# Changing a minibinder against YbaK

The target is the Cys-tRNA(Pro)/Cys-tRNA(Cys) deacylase YbaK from Actinomycetes.

Target sequence: MYVDTDPRWADTAVFVEHYGRELLERSANCVVVAGRRGGETTLAACVVLSTARVDVNGVVRRQLGARKASFASMDTATGETGMEYGGITPLGLPADWPLLVDPAVVDLPYVLVGSGRRRGKLLVPGKAFAELPGAVVLKGLGVA

Starting binder sequence: MIFFLIPEDPEDPDKIEVIKFKVPPGNYKKFIKLAQKVVVAKTKEEFEKRKKEMEEYLEKINQ

Every structure and every effect on binding described here comes from computation, not experiment.

1. Does changing the binder's Phe3 to Trp and Gln36 to Lys favour binding or disfavour it? The prediction disfavours it, so the starting design remains the current lead. Phe3, on the first strand, lies against the target's Tyr110 and Leu123, while Gln36, on the first helix, hydrogen-bonds to the backbone of target Ser115. The variant cannot be placed reliably on the target, and neither change can be blamed alone.

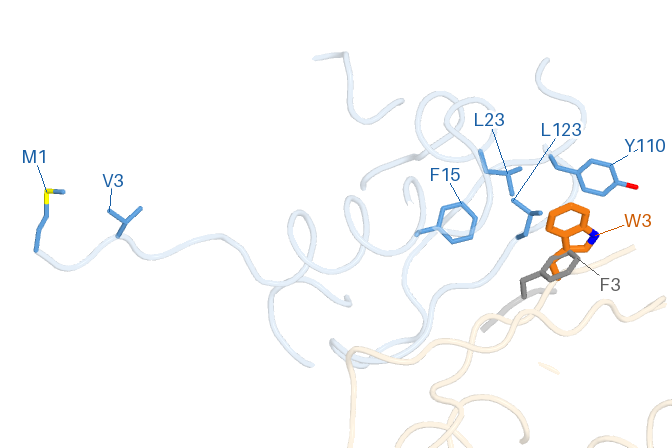
Phe3 to Trp near target Phe15, Tyr110 and Leu123, with the old side chain gray, the new one orange and target residues blue. Only one of the repeated predictions is pictured each time, with dashes for its possible hydrogen bonds; the discussion ignores those that don't recur across predictions.

2. Does Gln36 to Met alone retain, exceed or fall short of the current lead's binding? It is predicted to fall short and is dropped. Methionine cannot make glutamine's side-chain hydrogen bond to target Ser115. That bond may matter in this version of the binder, but there is no dependable pose to confirm it.

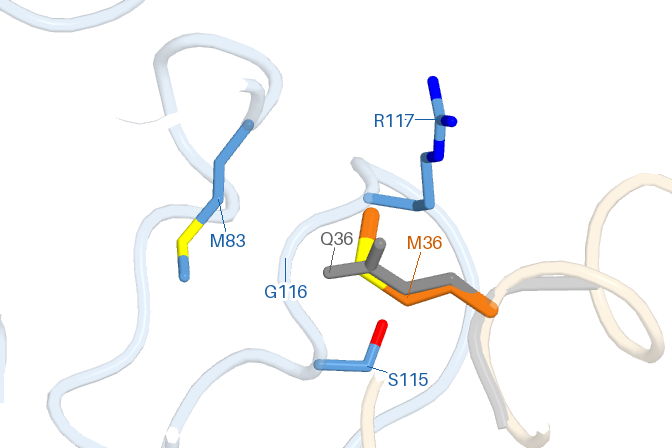
Gln36 to Met, laid onto the earlier design's pose, near target Met83, Ser115, Gly116 and Arg117.

3. How does the binder fare with Phe4 changed to Trp? It fares worse in the model, so Phe4 stays. This first-strand residue rests on the target's Leu122. Tryptophan's double ring may be too bulky there, although the variant's placement is too uncertain to tell.

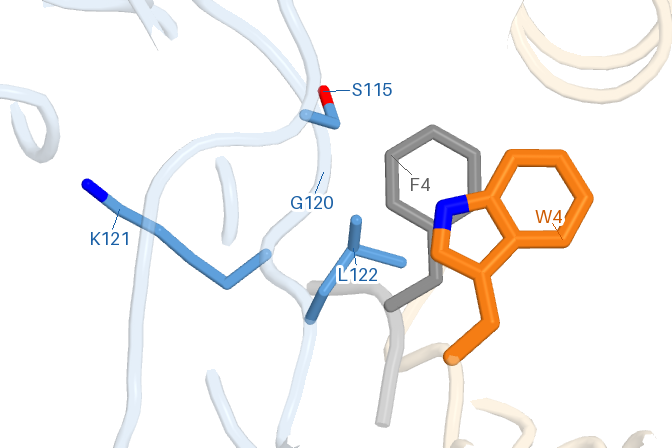
Phe4 to Trp beside target Ser115, Gly120, Lys121 and Leu122.

4. Do Ile2 to Phe and Lys20 to Asn together help binding or hinder it? They hinder predicted binding, and neither is kept. Ile2, on the binder's first strand, touches target Val124, whereas Lys20, on the second, has no consistent partner. With no trustworthy pose for the variant, the contacts leave the loss unexplained.

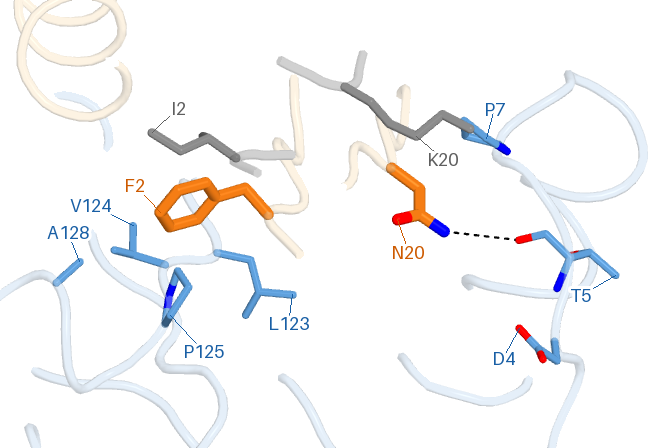
Ile2 to Phe and Lys20 to Asn, with target residues including Asp4, Val124, Pro125 and Ala128.

5. Does Val40 to Asp match, exceed or fall short of the current lead? Its predicted binding far exceeds it, and this variant becomes the current lead. Valine on the binder's first helix offered target Arg117 only a nonpolar surface. Aspartate keeps the contact and adds a salt bridge, a pairing of opposite charges that probably drives the gain. The binder also shifts, and its Gln36 loses touch with target Gly116.

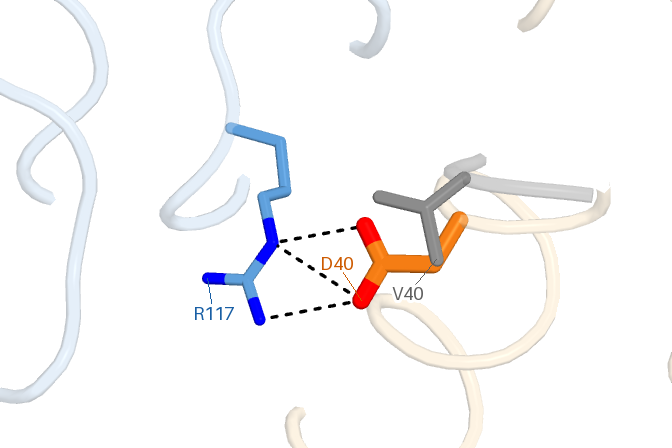
Val40 to Asp beside target Arg117.

6. How does Pro13 to Val fare against the target? About equally, by prediction, and it is not carried forward. Either residue in this binder loop only grazes target Arg119, which suggests that the swap has little interface to affect.

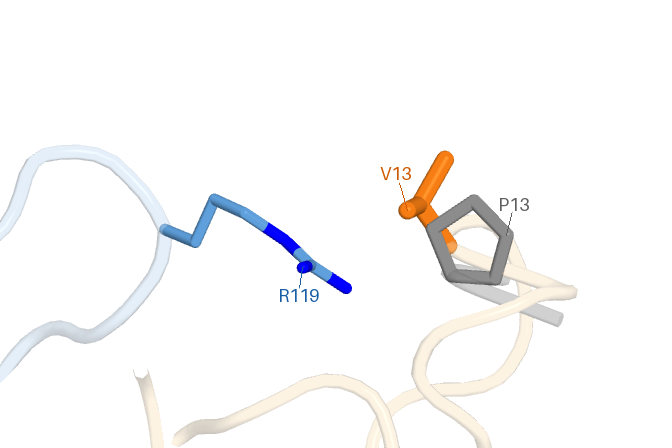
Pro13 to Val near target Arg119.

7. Is binding favoured or disfavoured by Ile19 to Gly with Gln36 to Glu? It is disfavoured in the model, and both are dropped. On the second strand, Ile19 had no regular target contact, and glycine only brushes target Trp9. Glu36 gains a salt bridge to target Arg117 but gives up the hydrogen bond to Ser115, and binder Ile32 also loses contact with that serine. Those losses could be responsible, as could a strand loosened by glycine.

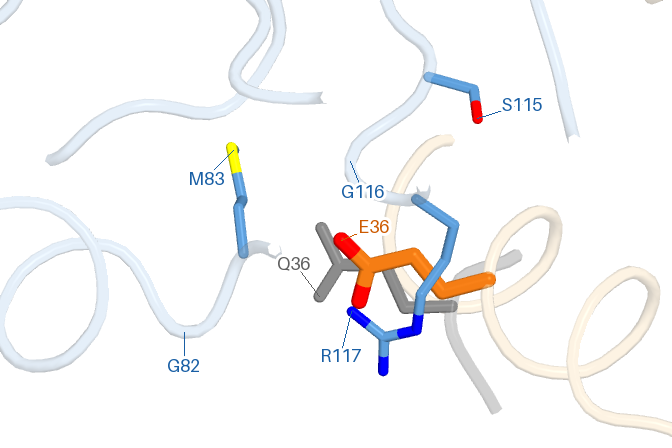
Gln36 to Glu near target Met83, Ser115, Gly116 and Arg117.

8. With Ile2 to Tyr and Phe4 to Tyr, does binding hold level, rise or fall? It is predicted to rise, and both join the current lead. On the first strand, Tyr2 keeps target Val124 and trades Leu122 for Pro125 and Ala128. Tyr4 keeps target Leu122 and also reaches Ser115 and Gly120, plausibly suitable neighbours for a ring with a polar tip. Binder Phe21 replaces Phe31 against Leu122. The wider coverage may explain the gain, but the credit cannot be divided between the tyrosines.

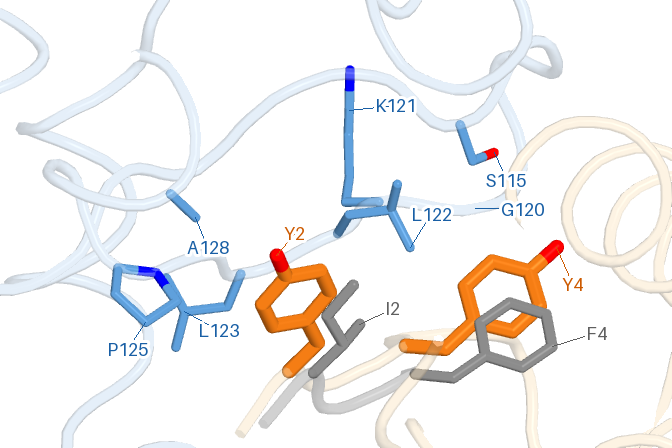
Ile2 to Tyr and Phe4 to Tyr, with target Ser115, Gly120, Leu122, Pro125 and Ala128.

9. How does Gln36 to Met fare in the current lead? Its computed binding is about equal, so glutamine stays. Methionine forfeits hydrogen bonds to target Ser115 and Arg117, but still lies against Gly116 and Arg117 and adds Met83. That nonpolar contact, with new packing elsewhere, may compensate. The same change hurt in trial 2, so its cost seems to depend on the surrounding interface.

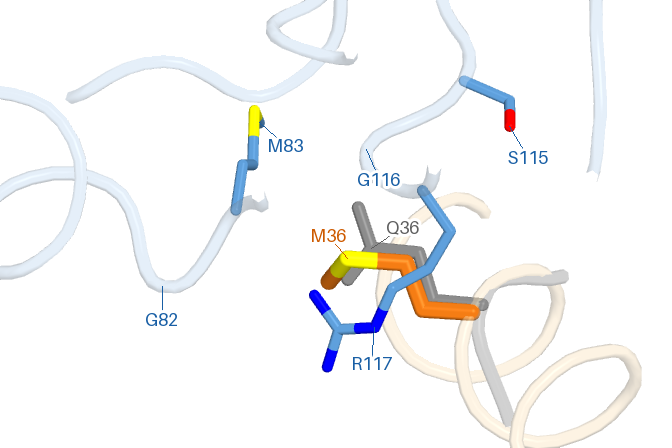
Gln36 to Met among target Gly82, Met83, Ser115, Gly116 and Arg117.

10. Do Val18 to Phe and Val39 to Arg favour binding or disfavour it? They strongly disfavour predicted binding and are discarded. Phe18, on the second strand, makes fuller contact with target Val16 and reaches Leu123. On the helix, Val39 lay against target Arg117 and Arg119, while Arg39 hydrogen-bonds to Arg119's backbone but puts two positive charges close together. The binder shifts, and its Tyr2 leaves target Val124, Pro125 and Ala128. Repulsion is a plausible cause, though the added bulk at position 18 could contribute.

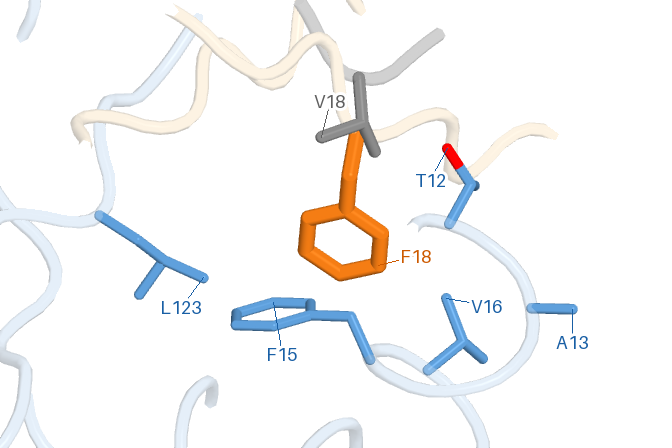
Val18 to Phe near target Thr12, Phe15, Val16 and Leu123.

11. Does Tyr2 to Phe with Phe3 to Ser retain, exceed or fall short of the current lead's binding? It falls far short in the prediction, and neither is kept. Phe2 preserves tyrosine's contacts and adds target Leu91. Ser3 maintains the backbone hydrogen bond to target Leu123 but loses the ring's packing against Thr12, Tyr110 and Leu123. Binder Ile32 also parts from target Thr89 and Ser115. The missing ring looks the likelier cause, although it was not tested alone.

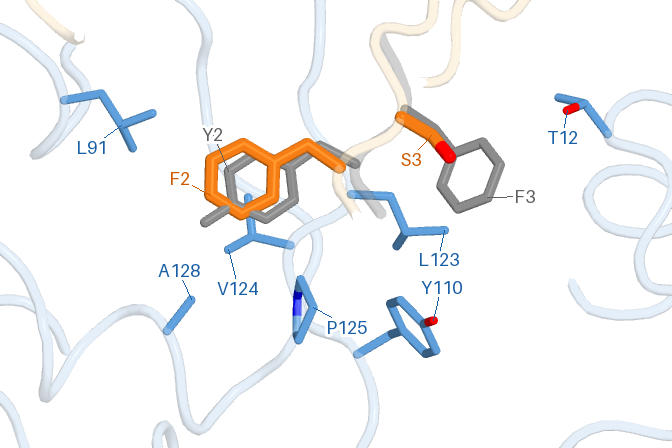
Tyr2 to Phe and Phe3 to Ser, with target Thr12, Leu91, Tyr110, Leu123 and Val124.

12. How does Leu5 to Ile compare with the current lead? It is expected to bind about equally, and leucine stays. Both first-strand residues meet target Lys121 through a hydrogen bond between backbones, which presumably depends little on the choice between these similar side chains.

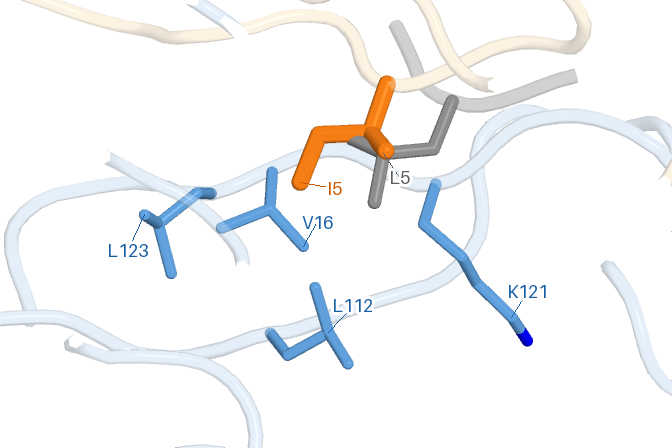
Leu5 to Ile near target Val16, Leu112, Lys121 and Leu123.

13. Does Gln36 to Glu on its own work for binding or against it? Heavily against it, the model says, so glutamine remains. Its amide hydrogen-bonds to the target's Ser115 backbone and to Arg117. Glutamate is similar in shape, but cannot donate a hydrogen bond and carries a charge that is costly to shield from water. Since methionine was tolerated in this same design, charge may be the larger problem, though no reliable pose is available to check.

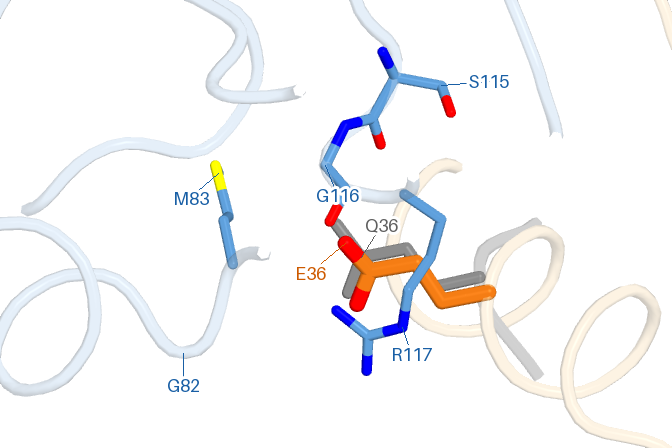
Gln36 to Glu, laid onto the earlier design's pose, near target Met83, Ser115 and Arg117.

14. Does Tyr4 to Trp with Gln36 to Glu equal, surpass or trail the current lead? Its predicted binding trails by a wide margin, and both are dropped. Trp4 leaves tyrosine's site at target Ser115, Gly120 and Leu122 for Tyr110 and Leu123, where binder Phe3 sat. Binder Leu5 loses its backbone bond to target Lys121, suggesting that the strand has slipped out of register. Glu36 still touches target Arg117 but makes neither of glutamine's hydrogen bonds. Either change could contribute.

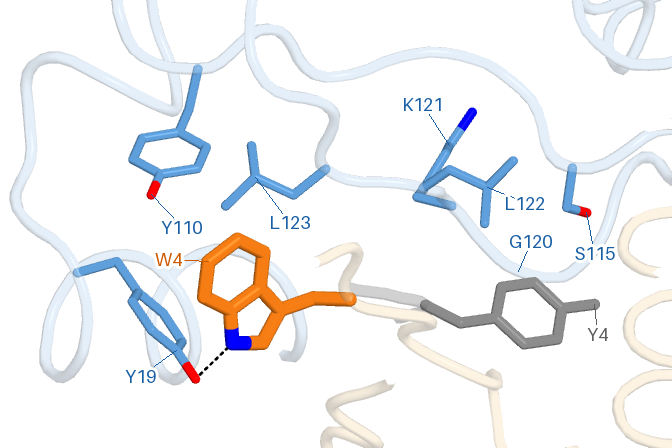
Tyr4 to Trp, with target Tyr110, Ser115, Gly120, Leu122 and Leu123.

15. How does the binder fare with Val23 changed to Leu? It fares better in the prediction and becomes the current lead. Valine in this loop had no lasting target contact, and the longer leucine only just reaches target Leu91. Meanwhile, binder Tyr4 gains target Lys121, binder Phe31 replaces Phe21 against target Leu122, and binder Tyr2 loses target Ala128. The direct contact explains little, so the benefit may come from repacking nearby.

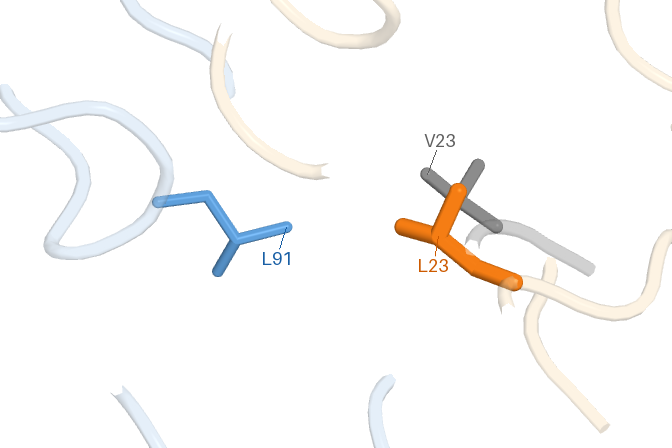
Val23 to Leu near target Leu91.

16. Does Lys29 to Arg favour binding or disfavour it? Neither, it seems from the prediction, and lysine stays. Both residues sit against target Gly92 from the first helix, and arginine adds a hydrogen bond to its backbone. That bond may only repay the cost of displacing water and fixing a flexible side chain.

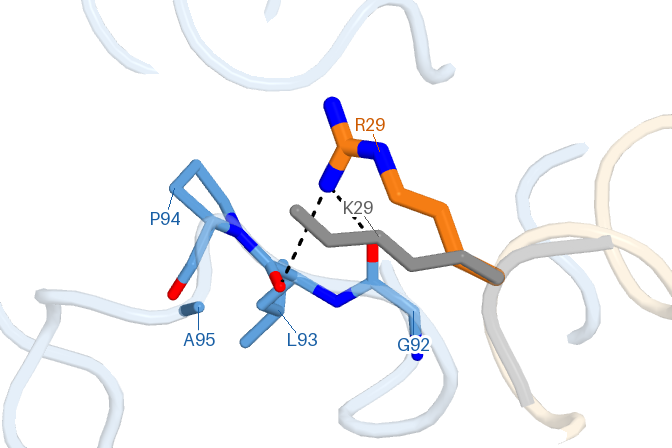
Lys29 to Arg beside target Gly92, Leu93, Pro94 and Ala95.

The best design overall comes from trial 15 and carries Ile2 to Tyr, Phe4 to Tyr, Val23 to Leu and Val40 to Asp. It is predicted to bind far better than the start, with a confidently modelled interface.

Final binder sequence: MYFYLIPEDPEDPDKIEVIKFKLPPGNYKKFIKLAQKVVDAKTKEEFEKRKKEMEEYLEKINQ

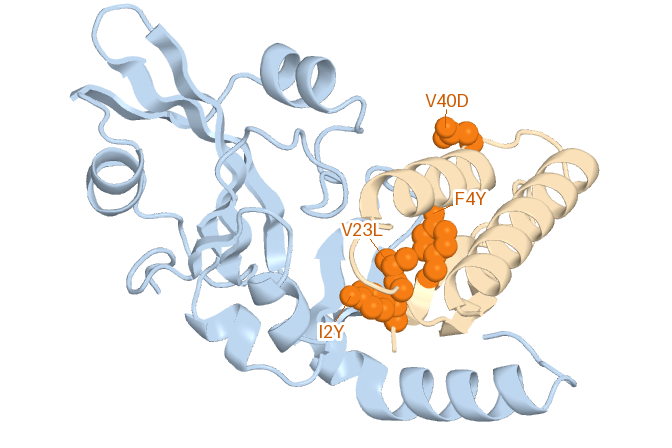
The whole final complex, with the target pale blue, the binder pale orange and side chains that differ from the start as orange spheres.

The predictions favour a binder whose first strand pairs with the target's backbone at Lys121 and Leu123, through positions 5 and 3. That strand does best with single aromatic rings: Phe3 against target Tyr110 and Leu123, flanked by Tyr2 on target Val124 and Pro125 and Tyr4 on target Ser115 and Leu122. In the loop, leucine is preferred to valine at position 23.

On the helix, the favoured design sets Tyr28, Phe31 and Ile32 against target Leu91, Leu122 and Thr89 respectively, though these positions were never varied. The clearest preference is for aspartate at position 40, facing target Arg117. Position 36 is best left uncharged, with glutamine more dependable than methionine.

The predictions argue against glutamate at binder position 36 and tryptophan at 4. Less certainly, because these came with other changes, they also discourage a small polar residue at 3 and a positive charge at 39, beside the target's Arg119.